# Side-chain replacements in a minibinder against Endonuclease III

The target is bacterial Endonuclease III: MSLPKPKPGDLQARLREAYPDARCALDHGDPFQLVVATILSAQCTDARVNLTTPALFARFPDAASLAAASLEELEGLIKSTGFYHNKARNLIGLGQALMARHGGQVPADLATLTALPGVGQKTANVVLSNAFGVPALPVDTHIFRVARRLGLSKATTPEKVEADLCRHFPREDWIELHHQLIFHGRRVCDARRPDCGGCTLLDLCPTGLGKVKDPHSGVKLVIAPEGLRPSGVREKQRTQRASPSASSSSLGGRERPPSPAPTESTTHPDASSAWSPR

The starting minibinder is: DEFEEDDDFDDDDSIELNKEQVEQLADFFEYLFKQMVKKLKREGKDTTKAKESLAEFRELKKELREEFKSGELTGDEVRDELNNAEEEMLAEFQ

This is the structural model for those sequences.
Amino acid sequence: MSLPKPKPGDLQARLREAYPDARCALDHGDPFQLVVATILSAQCTDARVNLTTPALFARFPDAASLAAASLEELEGLIKSTGFYHNKARNLIGLGQALMARHGGQVPADLATLTALPGVGQKTANVVLSNAFGVPALPVDTHIFRVARRLGLSKATTPEKVEADLCRHFPREDWIELHHQLIFHGRRVCDARRPDCGGCTLLDLCPTGLGKVKDPHSGVKLVIAPEGLRPSGVREKQRTQRASPSASSSSLGGRERPPSPAPTESTTHPDASSAWSPR
Amino acid sequence: DEFEEDDDFDDDDSIELNKEQVEQLADFFEYLFKQMVKKLKREGKDTTKAKESLAEFRELKKELREEFKSGELTGDEVRDELNNAEEEMLAEFQ
């Protein structure tokens, strides 16, 4: 029996229906704000960055002001994002480089962006795709896991998975697909406990149907009834821990349902993120 | 009440975390939970639920360390779980 091989167009139509408003989670008003926010997001939640950037941009609204920043003042504004000594030095250097060579404007070119302090290839692709609309499909940990579980790639490196995805999907769809796959990996196709019973892609997924071993866990998944998560071998017996949602994890303590579904894919936190700490 | 950072920690967003970096990141997120408790105390608010959230986070930290050590999670996946935990704390207490 041949393995299920989802057609890219069918898969993408399902993702559009499930995640119609998937987008970059970092608040920004322009490319300068996005590159700054992306640098801050290293080892930091997007939510924490978004709490930090309003005051930061009120004080340092452009490359010129950032280039002239006092290191101590800048560190004070960003320290809650962690690793803030290096981040602050990179931000000042970024402002200086933008003023010296780019007229204070963020360039729309990968090689030029990666020459900026604090800007690696992943950061540059985030900026190009989300600020300039340049089609890109950088593969993060979510996309890596989801693409391999769906059978869209058998590659074992993010770069090769990206190449496989770029071959399967039209270039004009890469930005949208990138966000949709991340939302799917965060909300449904979780690393620890994928919600295959609630997955709208299940009928297209060789891993979720148990036809192949999960590339992530190395074992076949056992599909559980809706609201329960499959396990690789057998879900371990654990003390009951509710899956968190924003509403259920509120001020009433940690009364977490096993795998709550708050609202659709865009409500945060999702069942996988709200967890029981097991 | 300052978190001491290892400045050798690479801030490139494309680098997979090693064991030491995973430990440092988990400790940083615990520091953020501690700072929420302190913030509520300074504001004269009840800290009971925030202290319970901190205790639950400490249990999550233990589980993530074991899952990373066993290879069940990559460092990036640990980071995602830590991120999700903080986002829940922020939604509850901000």
């Amino acid at each position: 029996m041949s393995l299920p091989k989802p057609k890219p167009g069918d898969l993408q139509a399902r993702l559009r229906e499930a995640y119609p408003d998937a987008r970059c989670a970092l608040d920004h008003g322009d490319p300068f704000q996005l590159v700054v926010a992306t640098i801050l997001s290293a080892q930091c939640t997007d939510a924490r960055v978004n709490l930090t950037t309003p005051a930061l941009f009120a004080r340092f609204p452009d490359a010129a002001s950032l280039a002239a920043a006092s290191l101590e003042e800048l560190e004070g504004l960003i320290k809650s994002t962690g690793f803030y000594h290096n981040k602050a030095r990179n931000l000042i250097g970024l402002g200086q480089a933008l003023m010296a060579r780019h007229g204070g404007q963020v360039p729309a070119d990968l090689a030029t962006l990666t020459a900026l302090p604090g800007v690696g290839q992943k950061t540059a692709n985030v900026v190009l795709s989300n600020a300039f609309g340049v089609p890109a499909l950088p593969v993060d940990t979510h996309i890596f896991r989801v693409a391999r579980r769906l059978g869209l790639s058998k590659a074992t490196t993010p770069e090769k998975v990206e190449a496989d995805l770029c071959r399967h999907f039209p270039r004009e769809d890469w930005i949208e697909l990138h966000h949709q796959l991340i939302f799917h990996g965060r909300r449904v196709c979780d690393a620890r406990r994928p919600d295959c019973g609630g997955c709208t892609l299940l009928d297209l997924c060789p891993t979720g149907l148990g036809k192949v071993k999960d590339p992530h866990s190395g074992v076949k998944l056992v599909i559980a009834p809706e609201g329960l998560r499959p396990s690789g071998v057998r879900e371990k017996q654990r003390t009951q821990r509710a899956s968190p949602s924003a509403s259920s994890s509120s001020l009433g303590g940690r009364e977490r349902p096993p795998s709550p579904a708050p609202t659709e894919s865009t409500t945060h936190p999702d069942a996988s993120s709200a967890w029981s700490p097991r | 009440d300052e978190f001491e950072e290892d400045d050798d920690f690479d801030d490139d967003d494309s680098i997979e975390l090693n064991k030491e970096q995973v430990e440092q990141l988990a400790d940083f997120f615990e520091y953020l939970f501690k700072q929420m408790v302190k913030k509520l105390k300074r504001e004269g608010k009840d800290t009971t639920k925030a202290k319970e959230s901190l205790a639950e986070f400490r249990e999550l930290k233990k589980e993530l360390r074991e899952e990373f050590k066993s290879g069940e999670l990559t460092g990036d996946e640990v980071r995602d779980e830590l991120n999700n935990a903080e986002e829940e704390m922020l939604a509850e207490f901000q």

All structures here are computed, and every effect on binding is estimated from those models rather than measured.

## E72K and F93I

Problem: Binder Glu72 grazes target His216, and binder Phe93 has no consistent partner. What do E72K and F93I do?

Solution: Predicted affinity decreases, so the starting design stays. Lys72 still grazes His216 and Ile93 finds no partner, while binder Leu25 loses target Gln43. Contacts at the replaced positions do not explain the decrease.

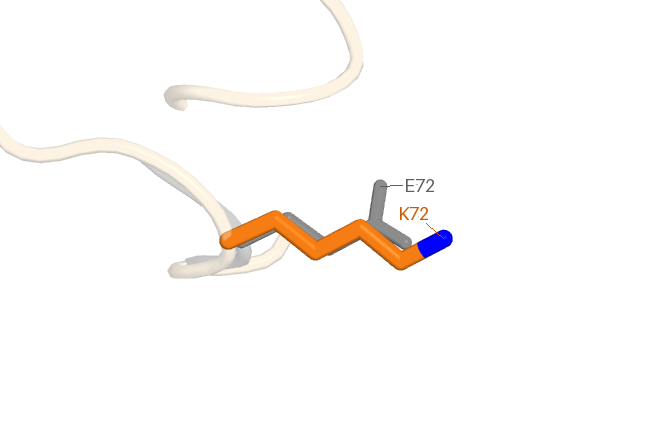
E72K, with the old binder overlaid on the new pose and no target residue near enough to draw; close-ups show old side chains gray, new ones orange and target residues blue. Here and below, any dashes link polar atoms that lie close in one sampled model; only those that persist from model to model count as bonds in the text.

## D10P

Problem: Asp10 sits in a binder loop without lasting target contact. Does D10P matter?

Solution: Predicted affinity increases greatly, making this the best design so far. Pro10 only brushes target Gln43, but the binder resettles, and its Asp13 gains contact with target Ala42, a hydrogen bond to the Gln43 backbone and a salt bridge to Lys122. Proline restricts backbone motion and may hold the loop in a useful shape.

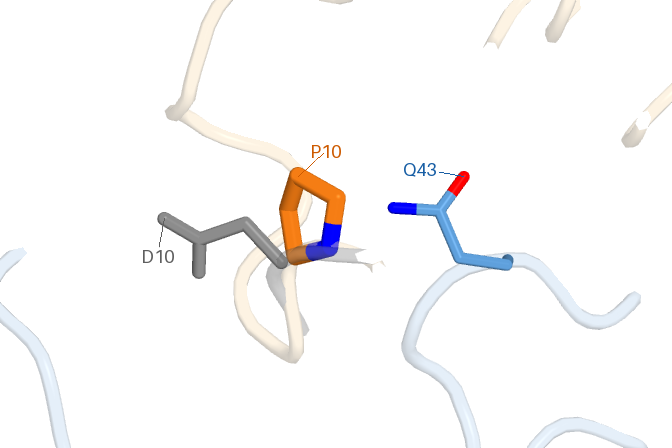
D10P beside target Gln43.

## D11L and N84K

Problem: Binder Asp11 hydrogen-bonds to target Asn90, while Asn84, in binder helix 3, has no regular partner. How do D11L and N84K fare?

Solution: The mutant ranks higher, and both replacements are carried forward. Leu11 nestles against target Ala42, Phe83, Asn86 and Lys87, and Lys84 forms a salt bridge with target Asp190. Nonpolar packing and charge pairing could each help, but their contributions cannot be separated here.

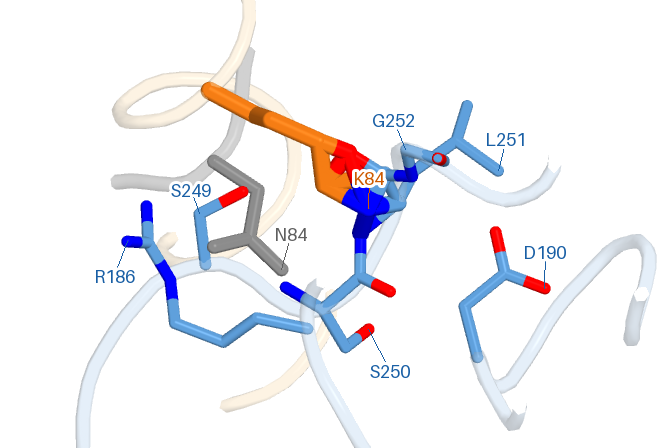
N84K with target Arg186, Asp190 and Ser249 to Gly252.

## R42Y, E81M and K84F

Problem: Binder Glu81 pairs with target Arg192 but lies near the like-charged Asp190, the partner of binder Lys84. Arg42, in binder helix 1, has no stable contact. What follows from R42Y, E81M and K84F?

Solution: The combination is predicted to be strongly deleterious and is dropped. Met81 rests against Arg192, Phe84 meets target Arg241, and Tyr42 remains unengaged. Losing the salt bridges to this charged target loop is a likely cause.

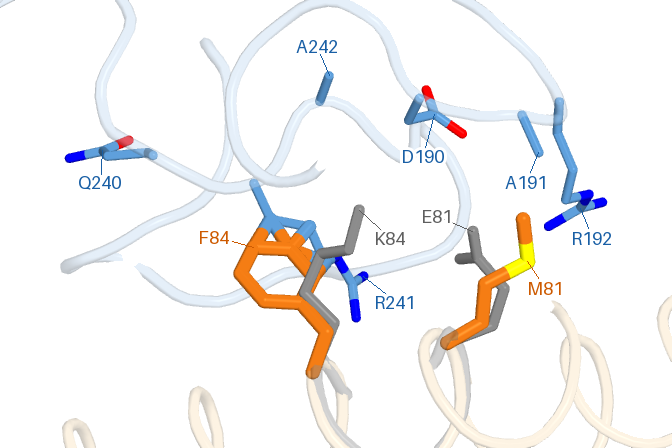
K84F and E81M, old binder overlaid, with target Asp190, Ala191, Arg192 and Arg241.

## E5W and M36L

Problem: Binder Glu5 lies against target Gly82, Phe83 and Tyr84, hydrogen-bonding to the backbone of the latter two. Binder Met36 skims target Trp275. What is expected of E5W with M36L?

Solution: They are expected to reduce affinity, and neither is kept. Trp5 retains only Phe83, and Leu36 has no persistent contact. Tryptophan cannot accept hydrogen bonds as a carboxylate does, which may explain the loss, although M36L could contribute.

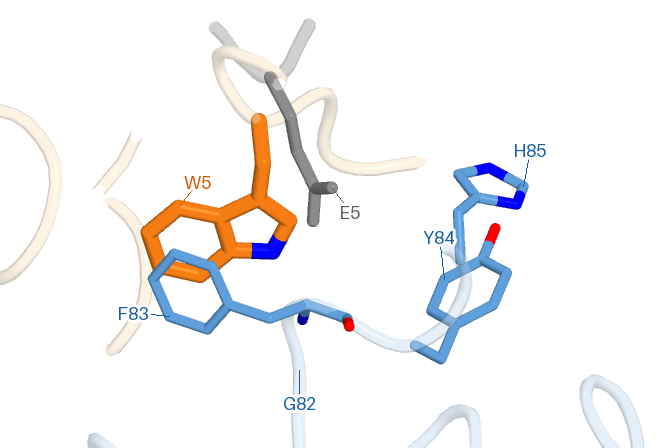
E5W with target Gly82, Phe83, Tyr84 and His85.

## E5W, P10H and E72Q

Problem: Binder Glu5 holds the target backbone, the backbone of Pro10 hydrogen-bonds to target Gln43, and Glu72 grazes target His216 and Arg241. What if E5W comes with P10H and E72Q?

Solution: This mutant ranks lower than the best design so far. Trp5 again touches only target Phe83, His10 loses the hydrogen bond to Gln43, and Gln72 brushes His216. Both mutants containing E5W lose ground, suggesting that Glu5 matters, though neither isolates it.

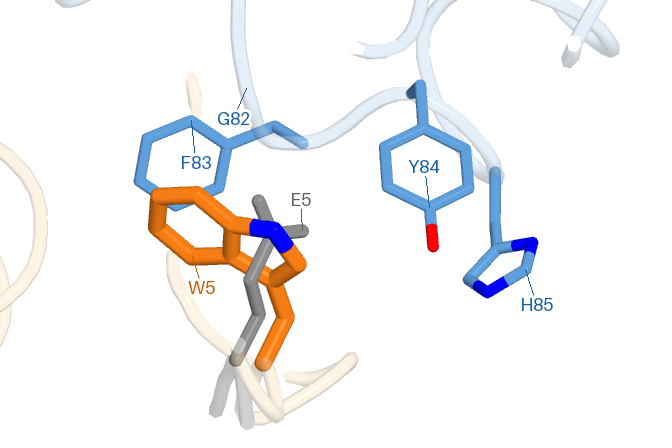
E5W in this mutant, beside target Gly82 to His85.

## F9I and L25F

Problem: Binder Phe9 contacts target Gln43 and Phe83, and Leu25, in binder helix 1, also meets Phe83. How does relocating the aromatic ring through F9I and L25F affect the design?

Solution: Predicted affinity decreases sharply, and the pair is set aside. Ile9 keeps only Phe83, while Phe25 reaches both target residues. Since the same partners remain covered, contacts alone explain little; the ring may simply fit better at position 9.

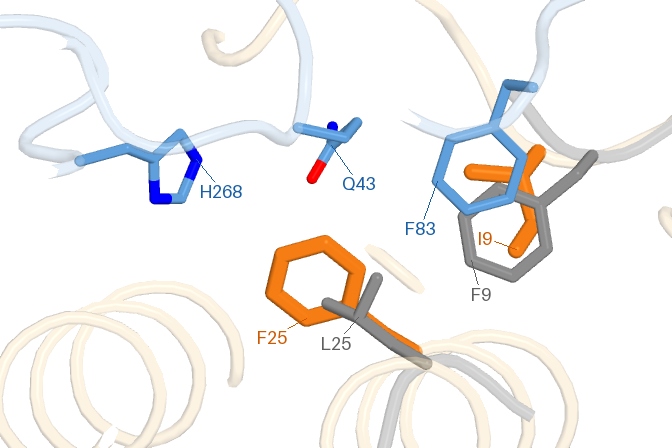
F9I and L25F with target Gln43, Phe83 and His268.

## Q94V

Problem: The binder's last residue, Gln94, leans on target Leu51. What does Q94V change?

Solution: It is predicted to be neutral, so Gln94 stays. Valine also rests on Leu51, suggesting that this contact does not need glutamine's amide.

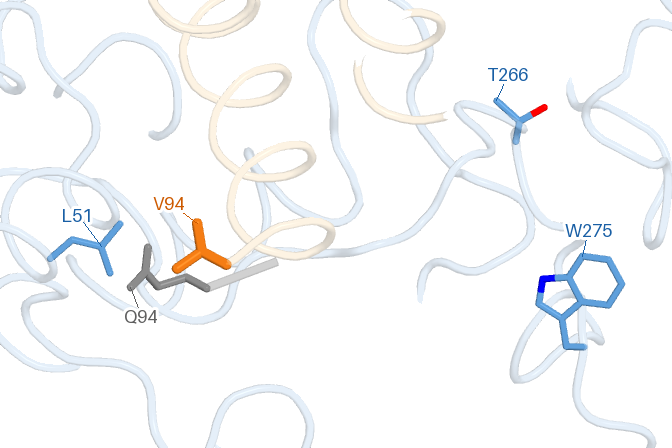
Q94V with target Leu51, Thr266 and Trp275.

## L11D and D80Y

Problem: Binder Leu11 sits among target Ala42, Phe83, Asn86 and Lys87. Asp80, in binder helix 3, hydrogen-bonds to target His142, Ser249 and Ser250. Where does a mutant with L11D and D80Y rank?

Solution: It ranks far lower and is discarded. Asp11 trades leucine's packing for a hydrogen bond to target Asn90. Tyr80 touches His142 and bonds to the backbone of target Arg186, but aspartate's hydrogen bonds vanish, as does the salt bridge from binder Glu87 to Arg186. Either replacement could be responsible.

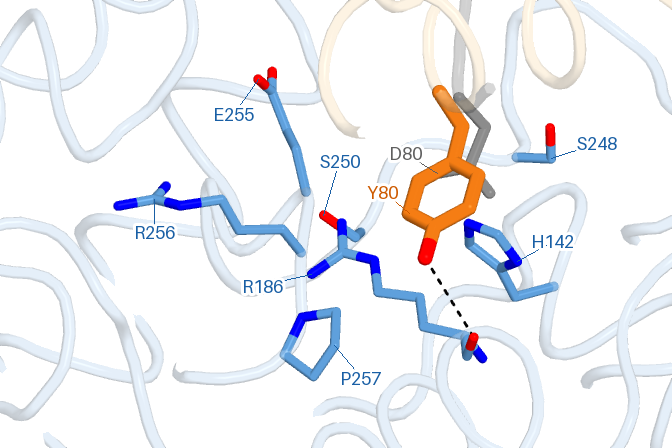
D80Y with nearby target residues, including His142, Arg186, Ser248 and Ser250.

## E81S, K84L and Q94W

Problem: Binder Glu81 and Lys84 pair with target Arg192 and Asp190, respectively, and binder Gln94 touches target Leu51. What happens with E81S, K84L and Q94W?

Solution: Predicted affinity decreases, leaving the best design so far unchanged. Ser81 hardly reaches Arg192, Leu84 has no regular partner, and Trp94 keeps Leu51. The missing salt bridges again offer a plausible explanation.

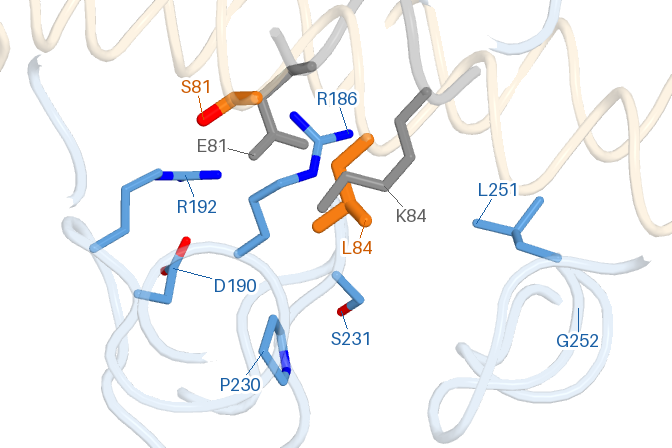
K84L and E81S with target residues including Arg186, Asp190 and Arg192.

## E72D and Q94I

Problem: Binder Glu72 lightly touches target His216 and Arg241, while binder Gln94 meets target Leu51. Do E72D and Q94I make a difference?

Solution: Predicted affinity is essentially unchanged, and neither is adopted. The binder docks differently, with Asp72 disengaged and Ile94 just skimming Leu51. These contacts probably contribute little.

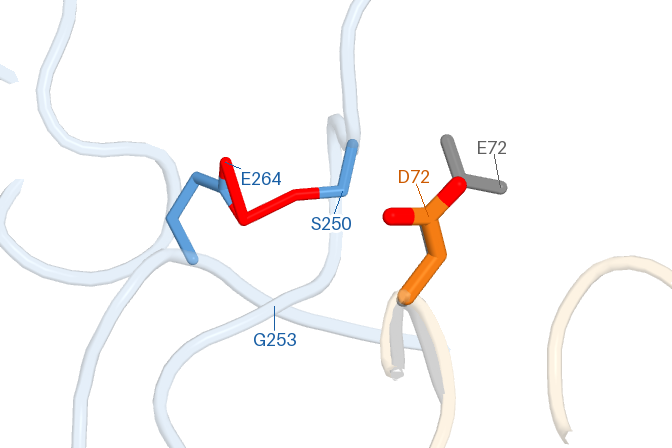
E72D, old binder overlaid, with target Ser250, Gly253 and Glu264.

## F28T and E77L

Problem: Phe28, in binder helix 1, covers target Gly82. Glu77, in helix 3, touches target Ala191 and hydrogen-bonds to His216. What comes of F28T and E77L?

Solution: Together they are expected to reduce affinity greatly and are not retained. Thr28 loses hold of the target, while Leu77 keeps Ala191 without the hydrogen bond. Glycine leaves backbone exposed for a broad ring to cover, so threonine may be too small, but the lost polar bond could matter as much.

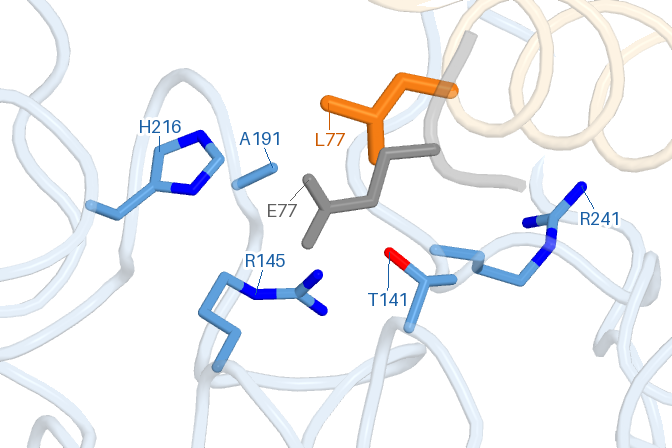
E77L with target Thr141, Arg145, Ala191, His216 and Arg241.

## D7Y, R79T and Q94R

Problem: Binder Asp7 hydrogen-bonds through its backbone to target Asn86, binder Arg79 bonds to target Gln43, and Gln94 meets target Leu51. How do D7Y, R79T and Q94R perform?

Solution: The set is predicted to be deleterious and is left behind. Tyr7 and Arg94 lack stable contacts, and Thr79 touches Gln43 without hydrogen bonding. Binder Pro10 also loses its bond to Gln43, and Leu11 slips off target Ala42 and Phe83, so a disturbed binder loop may be part of the cause.

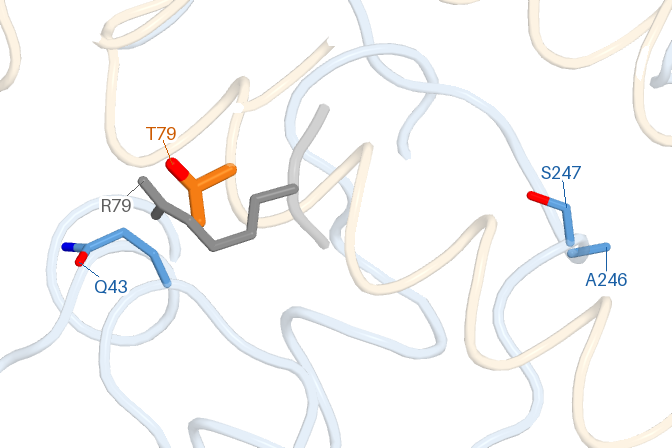
R79T with target Gln43, Ala246 and Ser247.

## D76N, E81Q and N83F

Problem: Along binder helix 3, Asp76 touches target Thr141, Asn83 touches target Thr45, and Glu81 pairs with target Arg192 close to Asp190. What is the effect of D76N, E81Q and N83F?

Solution: They are expected to enhance affinity, and all are kept. The binder adopts a different placement, its Phe83 spreading over target Gln43, Cys44 and Thr45. Gln81 stays against Arg192 and hydrogen-bonds to Asp190, while Asn76 only grazes Thr141. Broader packing and relief of charge repulsion are both plausible reasons, though no replacement is tested alone.

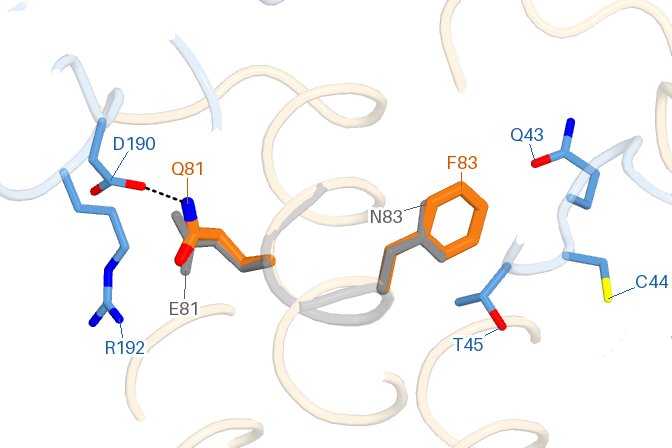
N83F and E81Q, old binder overlaid, with target Gln43, Cys44, Thr45, Asp190 and Arg192.

## What this target wants from a binder

The best design overall carries D10P, D11L, D76N, E81Q, N83F and N84K, and ranks far higher than the start: DEFEEDDDFPLDDSIELNKEQVEQLADFFEYLFKQMVKKLKREGKDTTKAKESLAEFRELKKELREEFKSGELTGNEVRDQLFKAEEEMLAEFQ

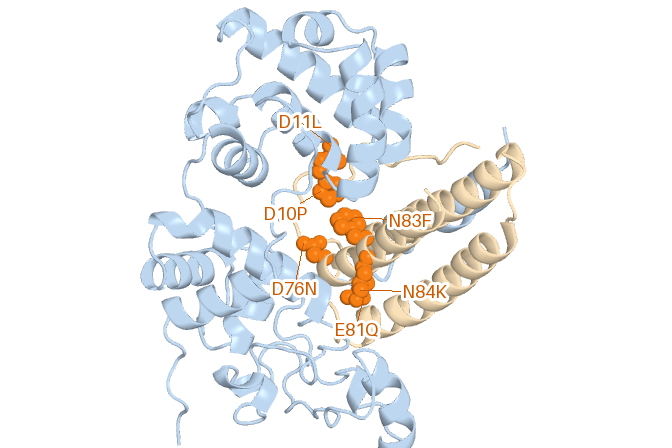
The final complex, with the target pale blue, the binder pale orange and side chains that differ from the start as orange spheres.

In the binder's opening loop, the predictions favor proline at position 10, the only gain traced to a single replacement. Around target Gly82 to Lys87, they favor a hydrogen-bond acceptor at binder position 5, leucine at 11, and aromatic rings at 9 and 28.

In helix 3, they favor hydrogen-bonding acids at 77 and 80, facing target His216, Thr141 and His142, and phenylalanine at 83, over target Gln43 to Thr45. Target Asp190 appears best served by lysine at binder position 84 and a neutral amide at 81, while binder Glu63 and Glu67 pair with target Arg192. Binder position 94 tolerates valine or isoleucine.

Although most of the evidence comes from combined replacements, the predictions argue against shrinking the interface's aromatic rings, returning aspartate to the loop at 10 or 11, or exchanging well-paired charged side chains for hydrophobic ones.